Nanobody substitutions against a DUF504 domain-containing protein from Pyrodictiaceae

Target sequence: MCTRVIVGRKRGVIEEQLRRIIYGNKCLNCTILVVDRARTVGYREIPASVIVKVTQSYLVLKDGTIIPLHRILCIKDERGNIIWKR

Starting nanobody, numbered sequentially along the chain: QVQLVESGGGSVQPGGSLRLSCVVSGYTPGIFFMGWFRQVPGKGLEWVSGIDRDTGDTYYADSVKGRFTISQDNAKNTVYLQMNSLKPEDTAMYYCAAVEEDEYGGYDYKYWGKGTQVTVSS

A model of the two together, with the target as the first chain:
């Protein structure tokens, strides 16, 4: 699913990168792909619209779900283009 | 073994206030985030508020922002929910819950209290 090559990936500022994308205009209809090994496909898709907050260590969702940042695989725009990848 | 015990529920008129408490007993090194949920009979659980016990950061559902305040006293292993300006739609069973990392590296609300009833009516 997140197999596309992303040029210019930065490891040391993941929170800042995610905040820029998720809080910015680029993510009006974007989707966050997260590791979920309990699912058959190994991941779940989360619309960015349900994110309450991006913290240093995790996402907080509107239903109270807490997702560690290290479980985020990539972010896709509404066309399916990968706009961020771990 | 971890146990969560809520208290402070009761009946109050609209506009009133209540403070809920959640006392954590037992030991688990993985608990860092706690939340309050509520449930009206016949409906699903609704997340109300959460607190990161390590950083002190607090989070609220839109329906309670400005009216409810979550806080903690780590010396007493207690999390509080101060509920002000209560409305009839806040009537629910309120549950305290604690997050622990699951076997797949996710963060799950693994421990739950039995709940405390809050009733707001004229």

All structures and binding outcomes here are computed predictions, and none has been measured in the laboratory.

1. Q: What happens when the starting nanobody takes Asp52Ile in CDR2 and Tyr107Ala in CDR3? A: Computed binding falls sharply, and the starting design remains the incumbent. In that design, Asp52 hydrogen-bonds to target Tyr58, while Tyr107 rests against target Tyr58, Ile66 and Pro68. Isoleucine has no polar group to offer, and alanine covers much less surface than tyrosine. The variant has no reliably modelled binding position, and either substitution could be responsible.

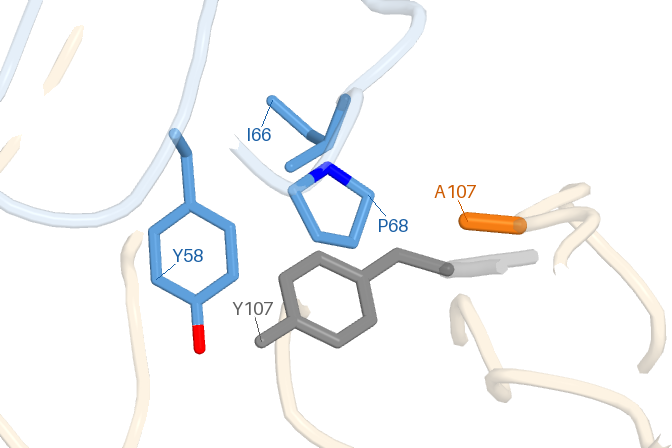
Tyr107Ala beside target Tyr58, Ile66 and Pro68, with the old side chain gray, the new one orange and target residues blue. These views use one predicted model apiece and draw its polar contacts as dashes; the discussion ignores those that don't recur across predictions.

2. Q: How do Gly105Tyr and Tyr109Ser, both in CDR3, affect the complex? A: They are predicted to destabilize it, so neither is kept. Gly105 only grazes target Pro68, His70 and Arg71, whereas Tyr109 lies against target Gly64 and hydrogen-bonds to its backbone. Serine retains a hydroxyl but probably cannot reach as far, and a ring at 105 may crowd the loop. With no trustworthy placement for the variant, both explanations are tentative.

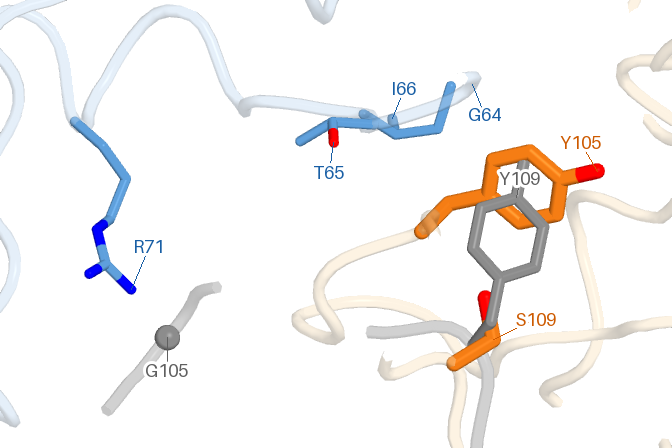
Gly105Tyr and Tyr109Ser overlaid on the incumbent's pose, near target Gly64, Thr65, Ile66 and Arg71.

3. Q: What does Tyr109Leu do on its own? A: The design underperforms the incumbent by a wide margin in silico and finds no dependable pose. Leucine is hydrophobic, but it has neither the flat ring suited to lying against target Gly64 nor a hydroxyl for that residue's backbone. This single substitution shows that position 109 matters, although it cannot separate those two features.

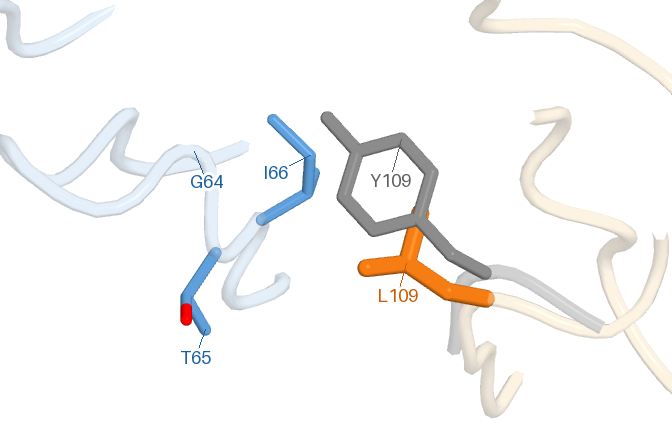
Tyr109Leu overlaid on the incumbent's pose, near target Gly64, Thr65 and Ile66.

4. Q: What follows from pairing Tyr104Ser with Tyr107Leu in CDR3? A: Computed binding is about unchanged, and the incumbent stays. Tyr104 leans on target Arg37 and makes a backbone hydrogen bond to target Arg71; serine gives up the Arg37 contact but still bonds to Arg71. Leu107 touches target Tyr58, Ile66 and Pro68, just as tyrosine does. Neither aromatic ring appears essential, and an aliphatic side chain seems adequate for the largely nonpolar patch under 107.

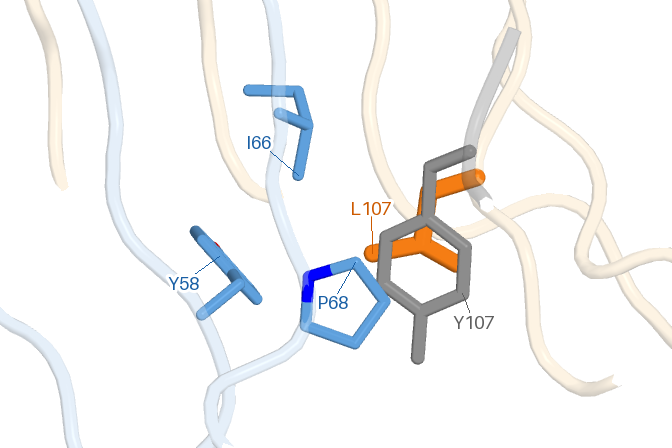
Tyr107Leu with target Tyr58, Ile66 and Pro68.

5. Q: How does a design with Asp52Gly and Tyr109Phe fare? A: It is a much poorer predicted binder, with no convincing docked arrangement, and is dropped. Glycine removes the carboxylate that bonds to target Tyr58. Phenylalanine preserves the ring beside target Gly64 but lacks the hydroxyl for its backbone. Losing these polar links is a plausible cause, though the pair cannot show how much each contributes.

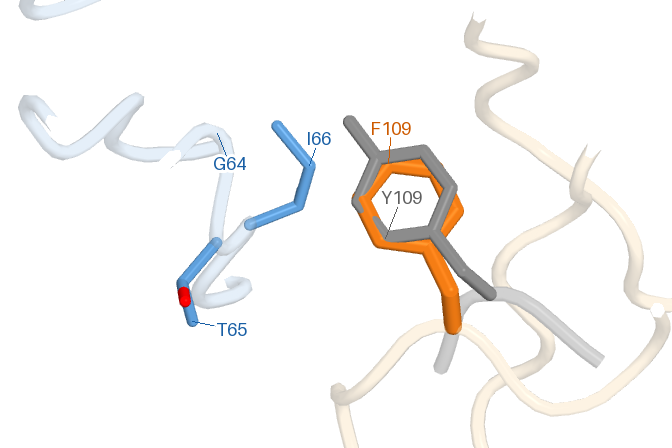
Tyr109Phe with target Gly64, Thr65 and Ile66.

6. Q: What is the effect of Asp102Pro in CDR3? A: It is predicted to be harmful and is not carried forward. Asp102 merely brushes target Arg71, so direct contacts explain little, and the variant cannot be placed with confidence. Proline restricts the backbone and removes its amide hydrogen, which may disturb the loop's shape. The loss of a negative charge near arginine could also contribute.

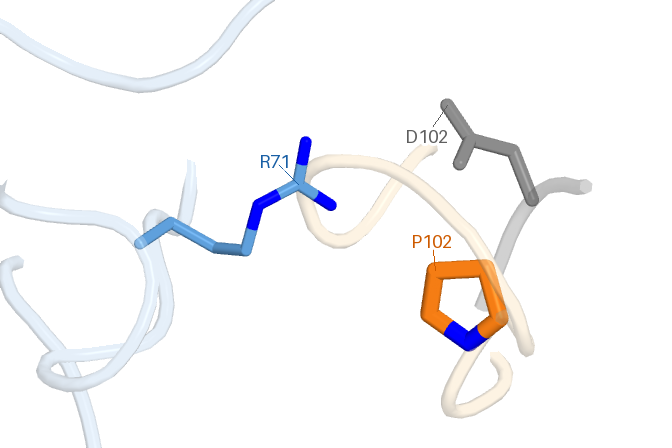
Asp102Pro near target Arg71.

7. Q: What results from combining Tyr104Glu with Tyr107Ala? A: This design outperforms the starting one in silico and becomes the incumbent. Glu104 loses the contact with target Arg37 but keeps the backbone hydrogen bond to target Arg71. Ala107 still touches target Ile66 and Pro68, though no longer Tyr58, and binder Phe32 gains contact with Ile66. An acid may suit the neighboring arginines, and a smaller residue at 107 may allow a closer fit, but neither effect is isolated. Since alanine is tolerated here, Asp52Ile becomes the likelier cause of the drop in design 1.

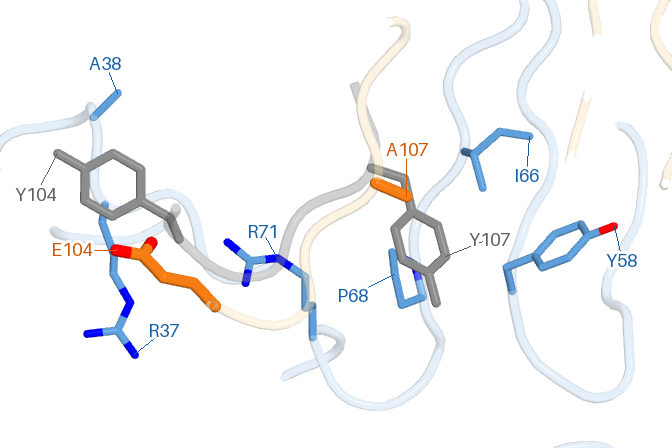
Tyr107Ala and Tyr104Glu among target Arg37, Ala38, Tyr58, Ile66, Pro68 and Arg71.

8. Q: What does Gly30Ser in CDR1 do to the new incumbent? A: It is predicted to be harmless but brings no clear gain, so the incumbent stands. Neither glycine nor serine makes lasting contact with the target here. A small polar side chain away from the interface presumably has little to disturb.

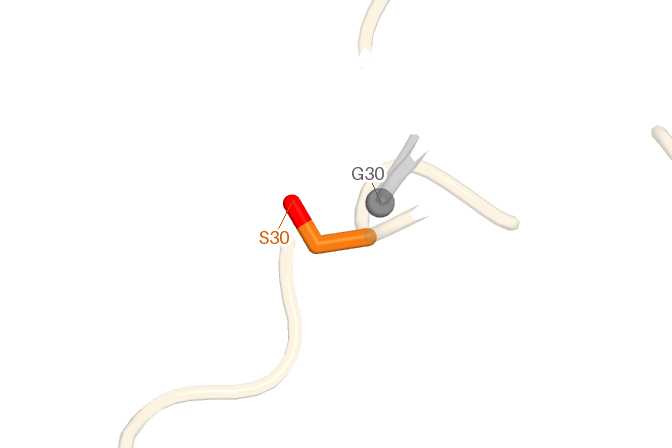
Gly30Ser, with no target residue close enough to be drawn.

9. Q: How does the complex respond to Asp52Glu? A: Computed binding goes down, and aspartate is retained. Glutamate preserves the hydrogen bond to target Tyr58 and also presses against that residue, while binder Asp57 gains a salt bridge with target Lys53. These added contacts do not explain the decline. The extra methylene may force a less comfortable geometry, suggesting that length matters at 52 as well as charge.

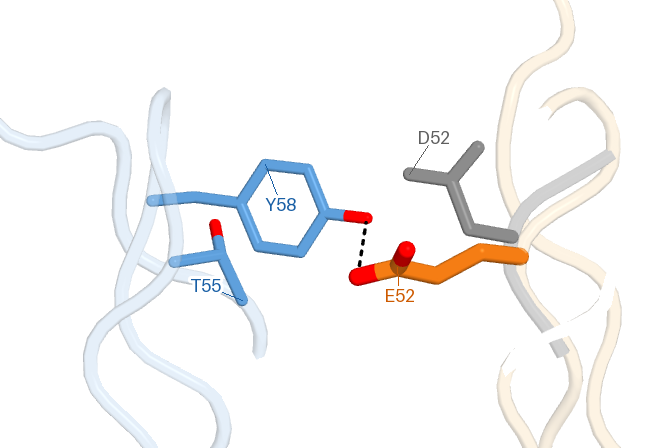
Asp52Glu with target Thr55 and Tyr58.

10. Q: What comes of Gly105His together with Tyr109Gln? A: The pair is predicted to destabilize the complex severely and is discarded. In the incumbent, the backbone of Gly105 hydrogen-bonds to target His70, a close approach that a bulky side chain might hinder. Glutamine can form hydrogen bonds but cannot reproduce tyrosine's ring against target Gly64. No credible pose emerges, and given design 3, the substitution at 109 could account for the loss by itself.

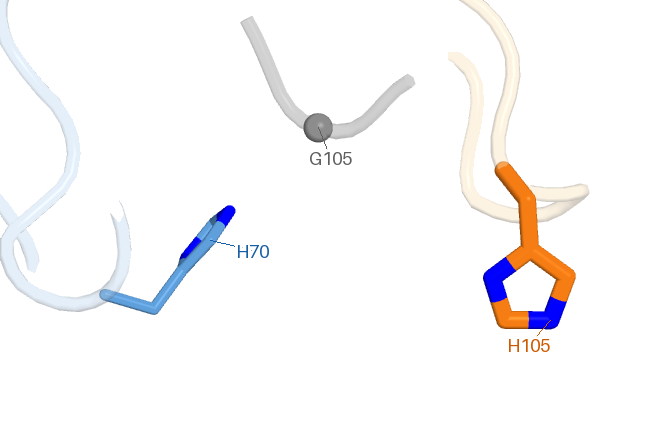
Gly105His overlaid on the incumbent's pose, near target His70.

11. Q: Where do Tyr59Trp in CDR2 and Ala107His in CDR3 leave the design? A: It falls far below the incumbent in silico, with its placement on the target uncertain. Tyr59 lies against Lys53 and Val60 on the target's strands, where the wider indole may fit badly. Histidine brings a polar ring to the nonpolar target Ile66 and Pro68. Size alone is an unlikely problem at 107, which accepts tyrosine and leucine in earlier designs, but the two substitutions cannot be disentangled.

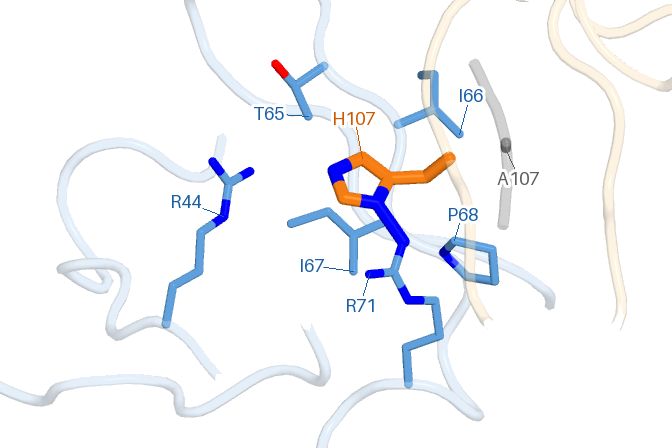
Ala107His among target Arg44, Thr65, Ile66, Ile67, Pro68 and Arg71.

12. Q: What happens when Gly30Ser is joined by Thr55Ser in the binder's CDR2? A: Computed binding goes up, and both substitutions enter the incumbent. Neither position holds a persistent contact with the target before or after, so contacts do not explain the gain. Gly30Ser alone is neutral in design 8, which points to Thr55Ser or to the combination. Removing threonine's methyl group might let CDR2 settle differently.

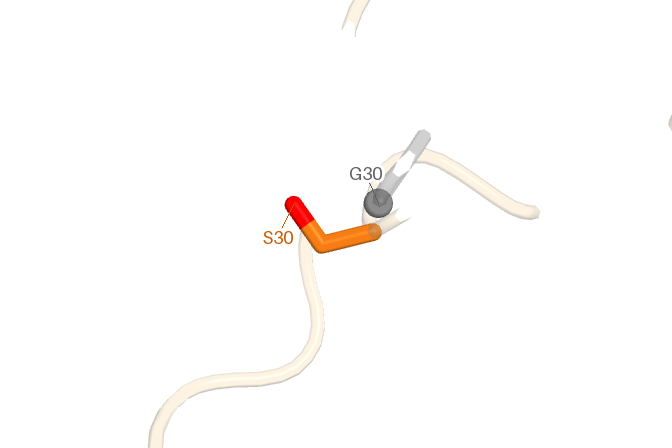
Gly30Ser, shown without target residues because none lies close enough.

13. Q: What difference does Glu101Ile in CDR3 make? A: Predicted binding holds about level, and the incumbent keeps glutamate. Glu101 has only a glancing contact with target His70, and isoleucine exchanges it for an equally faint one with target Pro68. In this design the position seems too peripheral for the choice between charged and hydrophobic to matter much.

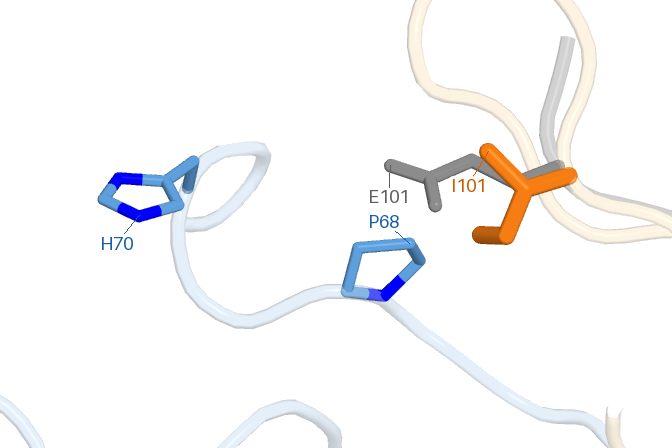
Glu101Ile near target Pro68 and His70.

14. Q: How does Asp52Trp compare with the incumbent? A: It is a far poorer predicted binder, yields no reliable pose and is set aside. Tryptophan replaces the compact carboxylate that bonds to target Tyr58 with a large ring system unable to accept that hydrogen bond in the same way. Together with the isoleucine, glycine and glutamate designs, this suggests that the site prefers a short hydrogen-bond acceptor.

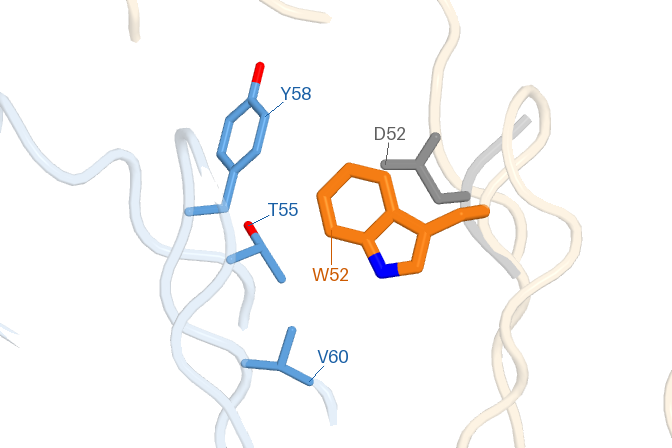
Asp52Trp with target Thr55, Tyr58 and Val60.

15. Q: What is the outcome of Glu104Asp with Gly106Asp in CDR3? A: The design performs much like the incumbent in silico and does not replace it. Asp104 retains the backbone hydrogen bond to target Arg71, which needs no particular side chain. Gly106 only skims target Pro68 and Arg71, whereas Asp106 sits against Arg71 and forms a salt bridge with it. The cost of shedding water or restricting the loop may offset that attraction, as might the substitution at 104.

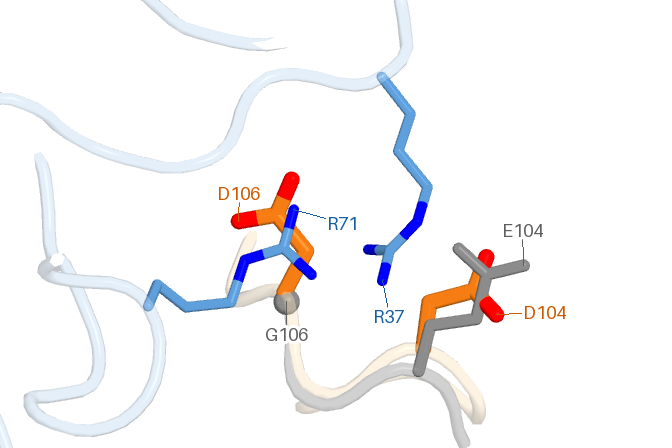
Glu104Asp and Gly106Asp with target Arg37 and Arg71.

16. Q: What does Phe32Pro in CDR1 do? A: It is predicted to be helpful, and this design becomes the incumbent. Phe32 rests on target Tyr58 and Ile66, while proline has no sustained target contact, and binder Val99 also loses its contact with Ile66. In exchange, binder Ile31 meets target Tyr58, binder Asp57 forms a salt bridge with target Lys53, and binder Glu101 hydrogen-bonds to target His70. Proline probably acts indirectly, reshaping CDR1 or freeing space so that other residues can engage.

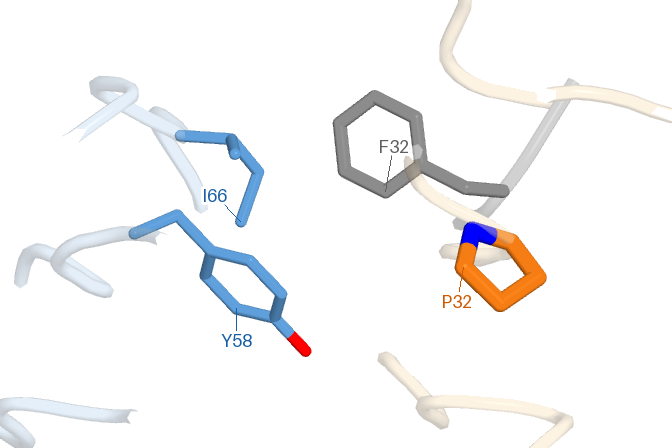
Phe32Pro with target Tyr58 and Ile66.

The best design overall is design 16, which carries Gly30Ser, Phe32Pro, Thr55Ser, Tyr104Glu and Tyr107Ala. It is a far better predicted binder than the starting nanobody, although its modelled interface is only moderately confident.

Final sequence: QVQLVESGGGSVQPGGSLRLSCVVSGYTPSIPFMGWFRQVPGKGLEWVSGIDRDSGDTYYADSVKGRFTISQDNAKNTVYLQMNSLKPEDTAMYYCAAVEEDEEGGADYKYWGKGTQVTVSS

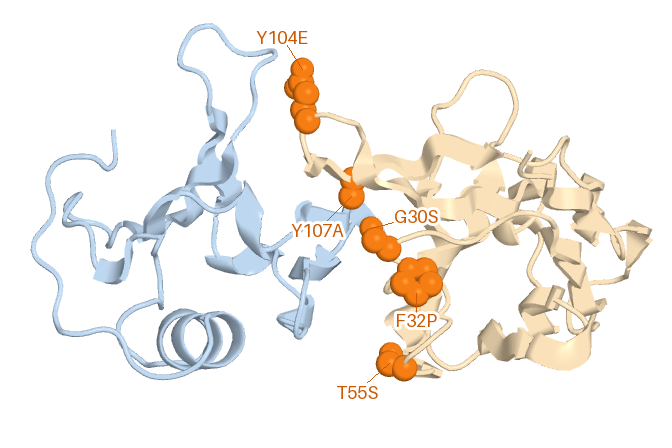
The whole final complex, with the target pale blue, the binder pale orange and side chains that differ from the start as orange spheres.

For this target, the predictions favor nonpolar coverage of its Tyr58, Ile66 and Pro68, shared among binder Ile31, Phe33 and a residue at 107 that can be as small as alanine. They most clearly favor aspartate at binder 52, bonded to target Tyr58, and tyrosine at 109, lying on target Gly64 and bonding to its backbone. Binder Tyr59 covers target Val52, Lys53 and Val60, and framework Trp47 covers target Lys62, Asp63 and Gly64, though neither is tested alone.

Around this core, the favored design places binder Asp57 against target Lys53 and binder Glu101 against target His70. The backbones of binder Glu104 and Gly105 bond to the helical target residues Arg71 and His70, respectively, with varied side chains tolerated at 104. Proline is favored over phenylalanine at binder 32, and the serines at 30 and 55 are favored as a pair.

The predictions argue against replacing binder Asp52 or Tyr109, or putting proline at 102. Bulky residues at 105, tryptophan at 59 and histidine at 107 are suspect, but appear only in paired substitutions. An added contact, even a salt bridge, does not by itself make a better predicted binder.